Biochemist: What is the target, and where does the binder sit?

Structural biologist: It is an Arm DNA-binding domain-containing protein from Hyphomicrobiales, possibly just one domain of it. Our nanobody covers arginine-rich strands and nearby loops. All structures and outcomes here are inferred by computation, not observed.

Biochemist: Here are the sequences, each numbered sequentially.

Target: MARHKLADSKIKSLTKPGVYGDGDGLYLRVQPSGSRSWVFIWRRFGTRREMGFGPYGSGSGHVSLAAARIKAEEARAIVGVGGEPYPHRSDH

Starting nanobody: QVQLVETGGGLVQAGGSLRLSCAASGSTISDYDFGWFRQAPGKEREFVATIDLDGDDIYYADSVKGRFTISRDNGKNMVYLQMHSLKPEDTAIYYCAAEDLLIYSSSRKFQYWGQGTQVTVSS

What does Tyr104 to Pro do in the nanobody's CDR3?

Structural biologist: The predicted effect is positive. Tyrosine lies against target Glu50, whereas proline meets target Arg29 and may also stiffen the loop. This becomes the current lead.

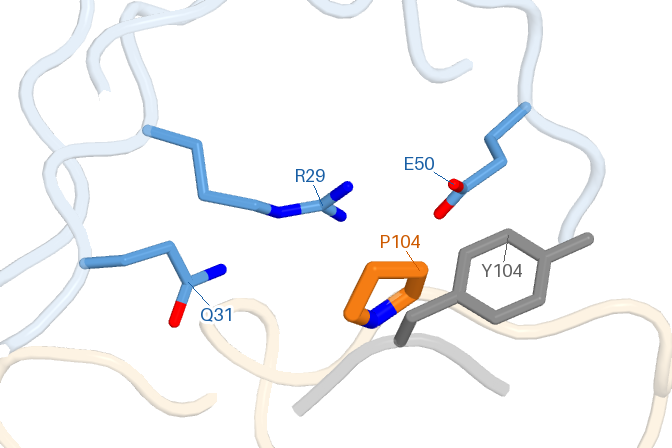
Tyr104 to Pro near target Arg29, Gln31 and Glu50, with the old side chain gray, the new one orange and target residues blue. In every panel, a dashed line is a polar contact in that particular model; some don't hold up in repeat predictions, and the text doesn't count them.

Biochemist: And Leu102 to Ile, in the same loop?

Structural biologist: Predicted affinity falls. Both side chains touch target Gly18, Val19 and Gln31, and the backbone hydrogen bond to Gln31 survives. Framework Phe37 loses touch with target Gly46, but the local contacts offer no explanation.

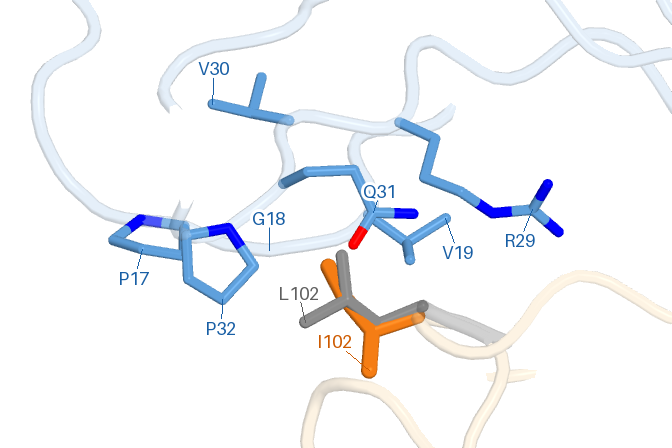
Leu102 to Ile beside target Gly18, Val19 and Gln31.

Biochemist: What about Asp31 to Tyr in CDR1, with Leu101 to Arg in CDR3?

Structural biologist: The pair is predicted to be strongly deleterious. Tyrosine loses the aspartate's hydrogen bond to the backbone of target Val19. Arginine gives up leucine's packing against target Val19, Ile41 and Arg48, and brings positive charge near Arg48. Binder Asp33 also loses its salt bridge to target Arg43. Either substitution could be responsible.

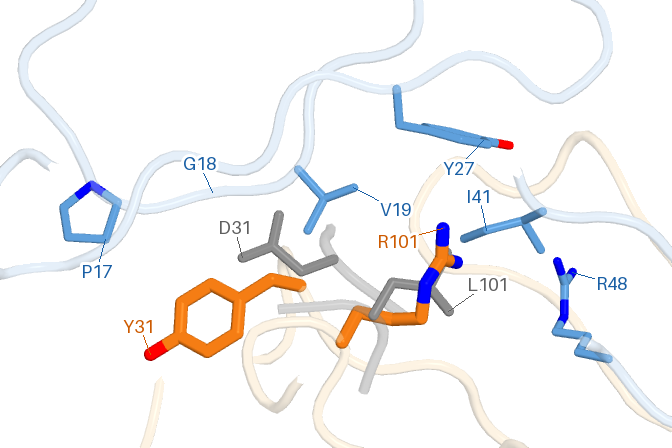
Asp31 to Tyr and Leu101 to Arg around target Val19, Ile41 and Arg48.

Biochemist: The next step combines Tyr59 to Arg in CDR2 with Ser105 to Trp in CDR3.

Structural biologist: That is expected to hurt badly. Position 59 leaves target Met1 and finds no stable partner. Serine only grazes the target, while tryptophan makes a backbone hydrogen bond to target Glu50. That gain apparently cannot offset the losses, which include binder Asp57's hydrogen bond to target Gly25.

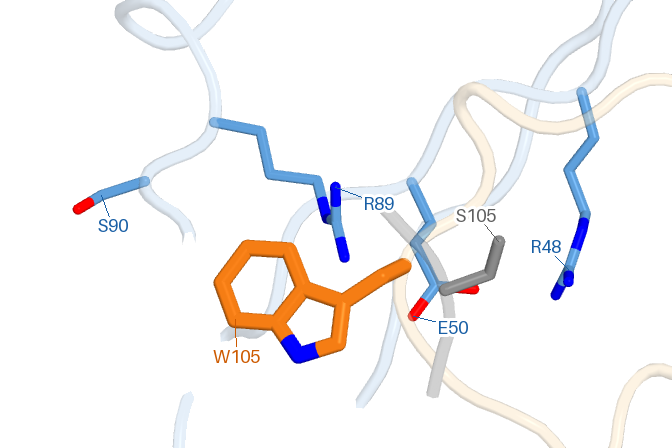
Ser105 to Trp near target Arg48 and Glu50.

Biochemist: How does Asp54 to Asn fare in CDR2?

Structural biologist: Its predicted effect is negative. The salt bridge to target Lys5 disappears, and asparagine merely brushes target Gly21. Their shapes are similar, so charge probably matters.

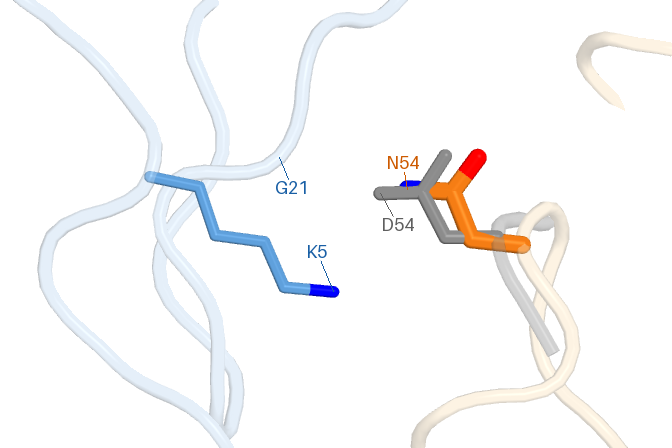
Asp54 to Asn with target Lys5 and Gly21.

Biochemist: And Asp54 to Tyr?

Structural biologist: Predicted affinity falls. Tyrosine hydrogen-bonds to the backbone of target Val19 and Gly21 and rests against Tyr27, yet these contacts seem not to replace the bridge to Lys5.

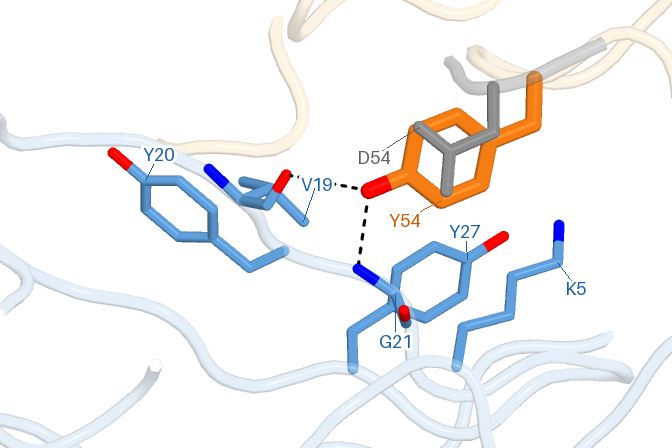
Asp54 to Tyr among target Lys5, Val19, Gly21 and Tyr27.

Biochemist: Suppose Asp54 to Gly comes with Asp31 to Asn and Phe34 to Met in CDR1?

Structural biologist: The combination is predicted to be deleterious. Asn31 keeps the hydrogen bond to target Val19, though with less packing, and neither residue at 34 engages the target consistently. Glycine cannot reach target Lys5, making that lost bridge the likeliest cause.

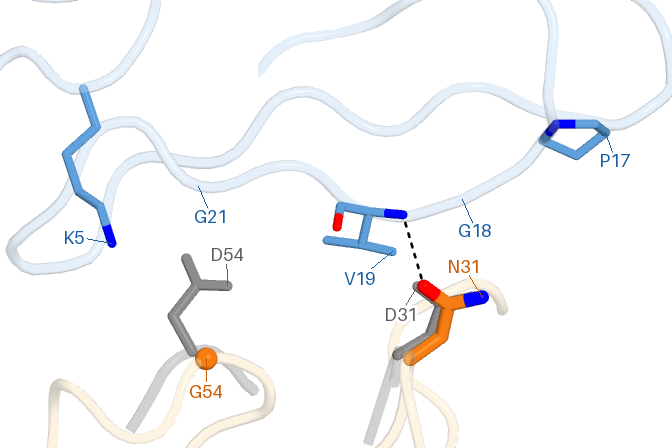
Asp31 to Asn and Asp54 to Gly near target Lys5, Gly18 and Val19.

Biochemist: What of Asp56 to Trp in CDR2, with Leu101 to Met and Pro104 to Arg?

Structural biologist: Predicted affinity falls sharply. Tryptophan trades a salt bridge with target Lys5 for contact with Ala2. Methionine keeps target Ile41 but loses Val19 and Arg48, and Arg104 puts like charge beside target Arg29. Binder Asp33's bridge also breaks, so there are several plausible causes.

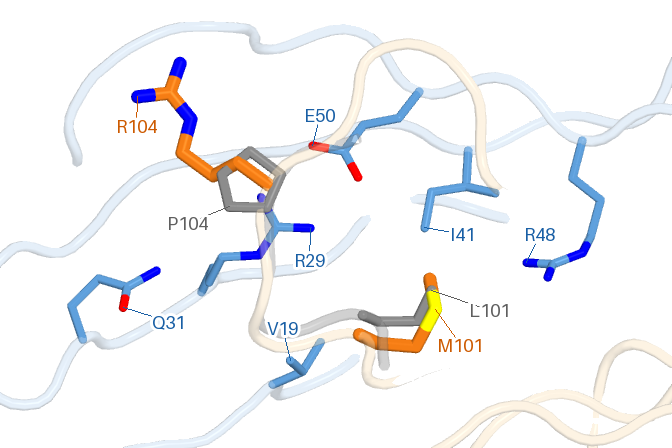
Leu101 to Met and Pro104 to Arg near target Val19, Arg29, Ile41 and Arg48.

Biochemist: And Tyr59 to Trp alone?

Structural biologist: It is expected to hurt. The larger ring contacts target Arg43 instead of Met1. It might disturb the surroundings of that arginine, but the contacts do not settle why.

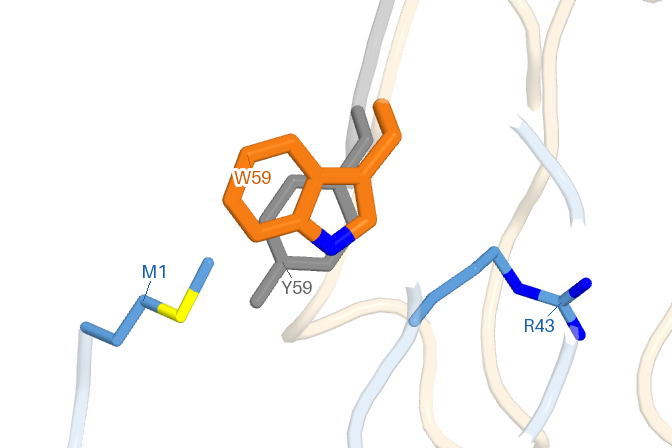
Tyr59 to Trp with target Met1 and Arg43.

Biochemist: What happens with Asp31 to Asn, Tyr59 to Glu and, in CDR3, Ile103 to Tyr?

Structural biologist: Together they are predicted to be beneficial. Asn31 retains the hydrogen bond to target Val19. Glu59 leaves target Met1 to lie against Arg44 and hydrogen-bond to the backbone of Phe45, and an acid plausibly suits this basic region. Position 103 stays peripheral, while binder Leu102 gains contact with target Pro17 and Arg29. No substitution earns the credit alone, and all three enter the current lead.

Binder Phe37 loses target Gly46 here too, so that loss is a poor explanation for the earlier setbacks.

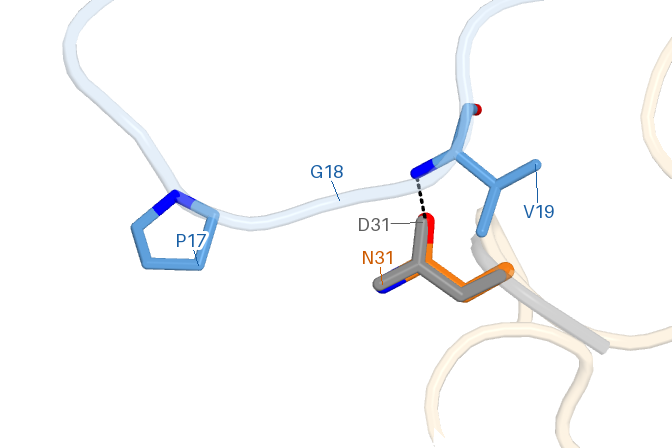
Asp31 to Asn beside target Pro17, Gly18 and Val19.

Biochemist: Next, Asp57 to Val in CDR2, with Leu101 to Val and Leu102 to Val?

Structural biologist: The predicted effect is strongly negative. The complex cannot be modelled reliably, so the new contacts are unknown. Asp57 sits near the like charge of target Asp24, and both leucines cover target Val19. Shorter valines might leave that patch poorly filled, but this is conjecture.

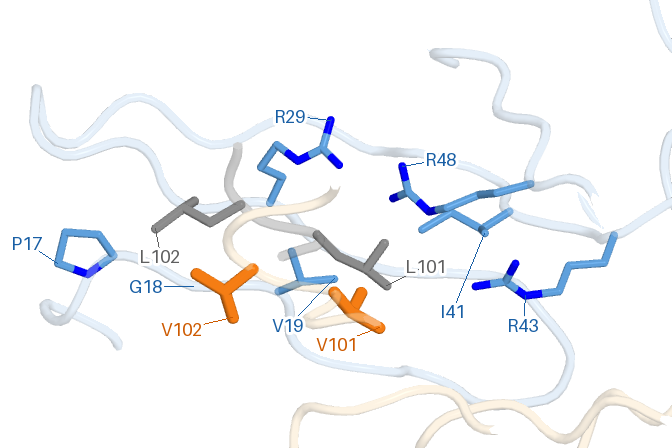
Leu101 to Val and Leu102 to Val with target Pro17, Gly18, Val19 and Arg29.

Biochemist: And Asp33 to Gly in CDR1, plus Asp54 to Ser?

Structural biologist: Predicted affinity falls steeply. Asp33's salt bridge to target Arg43 and Asp54's to target Lys5 both give way to glancing contact. New hydrogen bonds from binder Asp57 apparently cannot compensate for stripping acids from a basic surface.

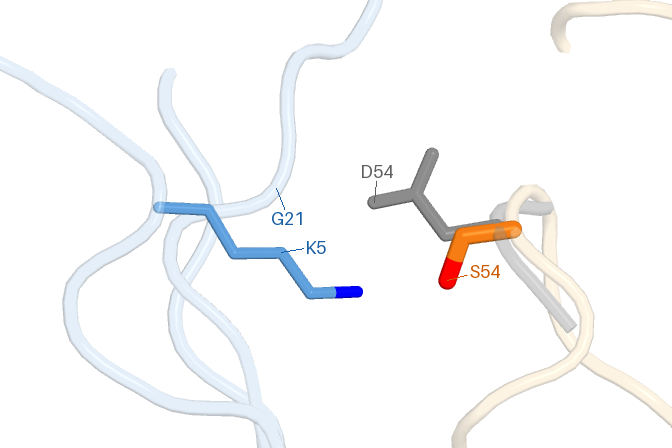
Asp54 to Ser near target Lys5 and Gly21.

Biochemist: How about Asn31 to Gln, Asp54 to Ile and Glu59 to Pro?

Structural biologist: This step is expected to hurt. The longer glutamine loses the hydrogen bond to target Val19, and proline abandons target Arg44 and Phe45. Isoleucine touches target Gly21, but neither it nor binder Asp56 now pairs with Lys5. Each loss may contribute.

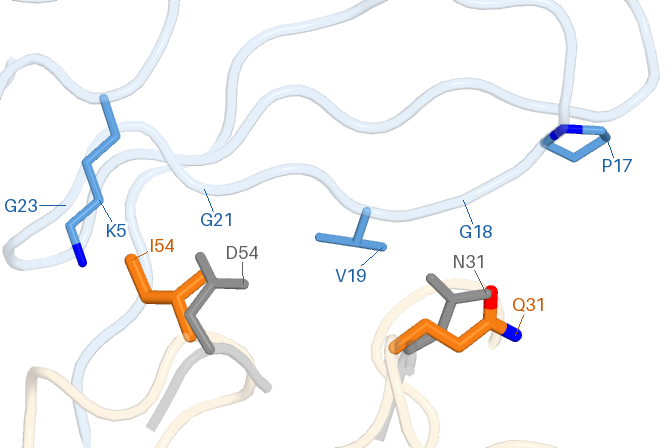
Asn31 to Gln and Asp54 to Ile around target Lys5, Val19 and Gly21.

Biochemist: What does Asp52 to Trp do in CDR2?

Structural biologist: It is predicted to be highly deleterious. Tryptophan spreads across target Gly25, Tyr27, Ile41, Trp42 and Arg43, but aspartate's hydrogen bond to Tyr27 goes, as does binder Glu99's bridge to Arg43. The bulk probably disrupts polar pairings worth more than the added surface.

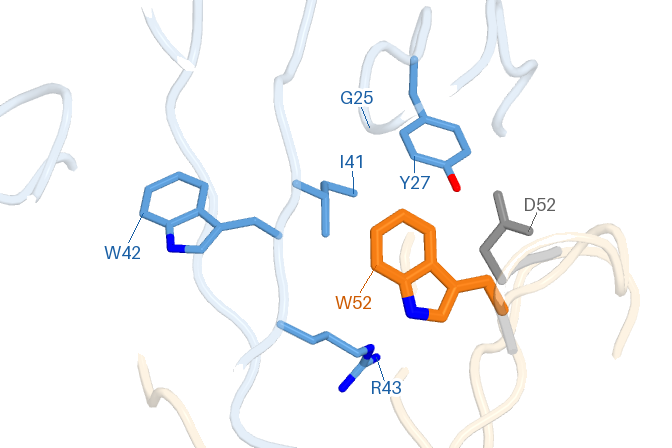
Asp52 to Trp against target Tyr27, Ile41, Trp42 and Arg43.

Biochemist: And Asp57 to Arg, with Arg108 to Gly in CDR3?

Structural biologist: Predicted affinity rises. Arg57 replaces a like-charge encounter with target Asp24 by a salt bridge and a hydrogen bond to its backbone, despite approaching target Arg76. Gly108 keeps the main-chain hydrogen bond to target Arg48 while removing positive charge near Arg49. Both plausibly ease repulsion, though their shares cannot be separated. The current lead takes both.

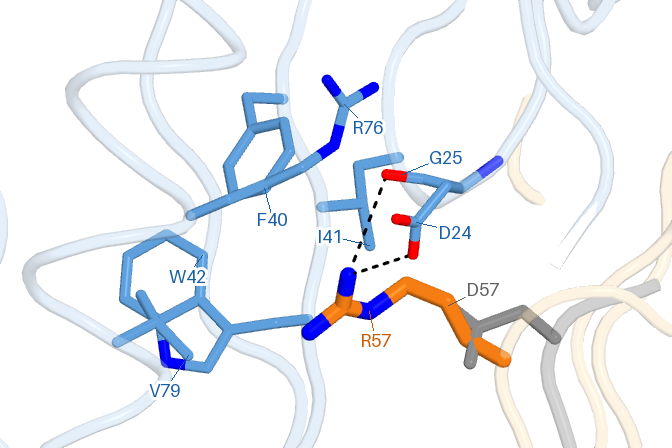
Asp57 to Arg near target Asp24, Gly25 and Arg76.

Biochemist: What about Leu53 to Val in CDR2, with Gly108 to Asp and Lys109 to Arg in CDR3?

Structural biologist: The predicted effect is negative. Valine keeps target Tyr27 but no longer reaches Val19. Asp108 touches target Thr47 and forfeits the main-chain bond to Arg48, while position 109 loses its faint contact with Thr47. Binder Glu99's bridge to target Arg43 also goes. Adding an acid near this basic strand seems insufficient to offset those losses.

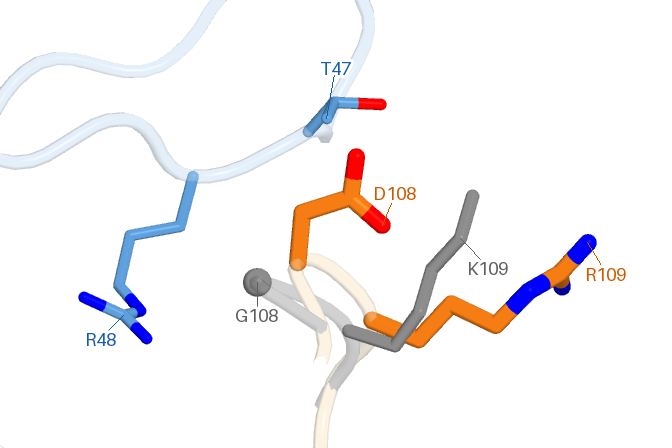
Gly108 to Asp and Lys109 to Arg beside target Thr47 and Arg48.

Biochemist: Which design comes out best overall?

Structural biologist: The one carrying Asp31 to Asn, Asp57 to Arg, Tyr59 to Glu, Ile103 to Tyr, Tyr104 to Pro and Arg108 to Gly. It is predicted to bind far better than the start, with a confidently modelled interface.

Its sequence: QVQLVETGGGLVQAGGSLRLSCAASGSTISNYDFGWFRQAPGKEREFVATIDLDGDRIEYADSVKGRFTISRDNGKNMVYLQMHSLKPEDTAIYYCAAEDLLYPSSSGKFQYWGQGTQVTVSS

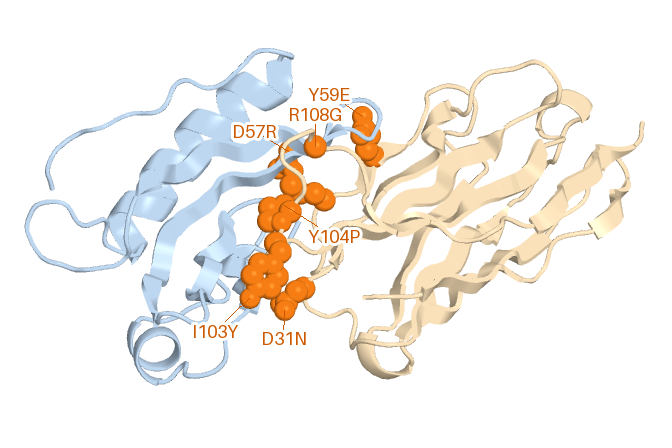
The whole final complex, with the target pale blue, the binder pale orange and side chains differing from the start as orange spheres.

Biochemist: So what does this target want from a binder?

Structural biologist: The predictions favor locally matched charges: binder Asp54 and Asp56 at target Lys5, Asp33 and Glu99 at target Arg43, and Glu99 also at Arg48. Glu59 beside target Arg44 and Arg57 at target Asp24 fit that pattern, though each arrives with other substitutions.

They also favor compact hydrogen-bonding side chains, with binder Asp52 at target Tyr27 and Asn or Asp at 31 reaching the backbone of target Val19. Binder leucines 53, 101 and 102 cover that valine, Pro104 meets target Arg29, and Gly108 keeps a main-chain bond to target Arg48. Binder Phe47 rests on target Phe45 and Gly46, and Thr50 and Phe110 on target Arg43, though no step varies them.

They argue against removing the acid at 54, putting tryptophan at 52 or 59 and, less certainly, replacing the leucines or adding arginine at 101 or 104. Extra contact is not expected to help here when it costs a well-placed salt bridge.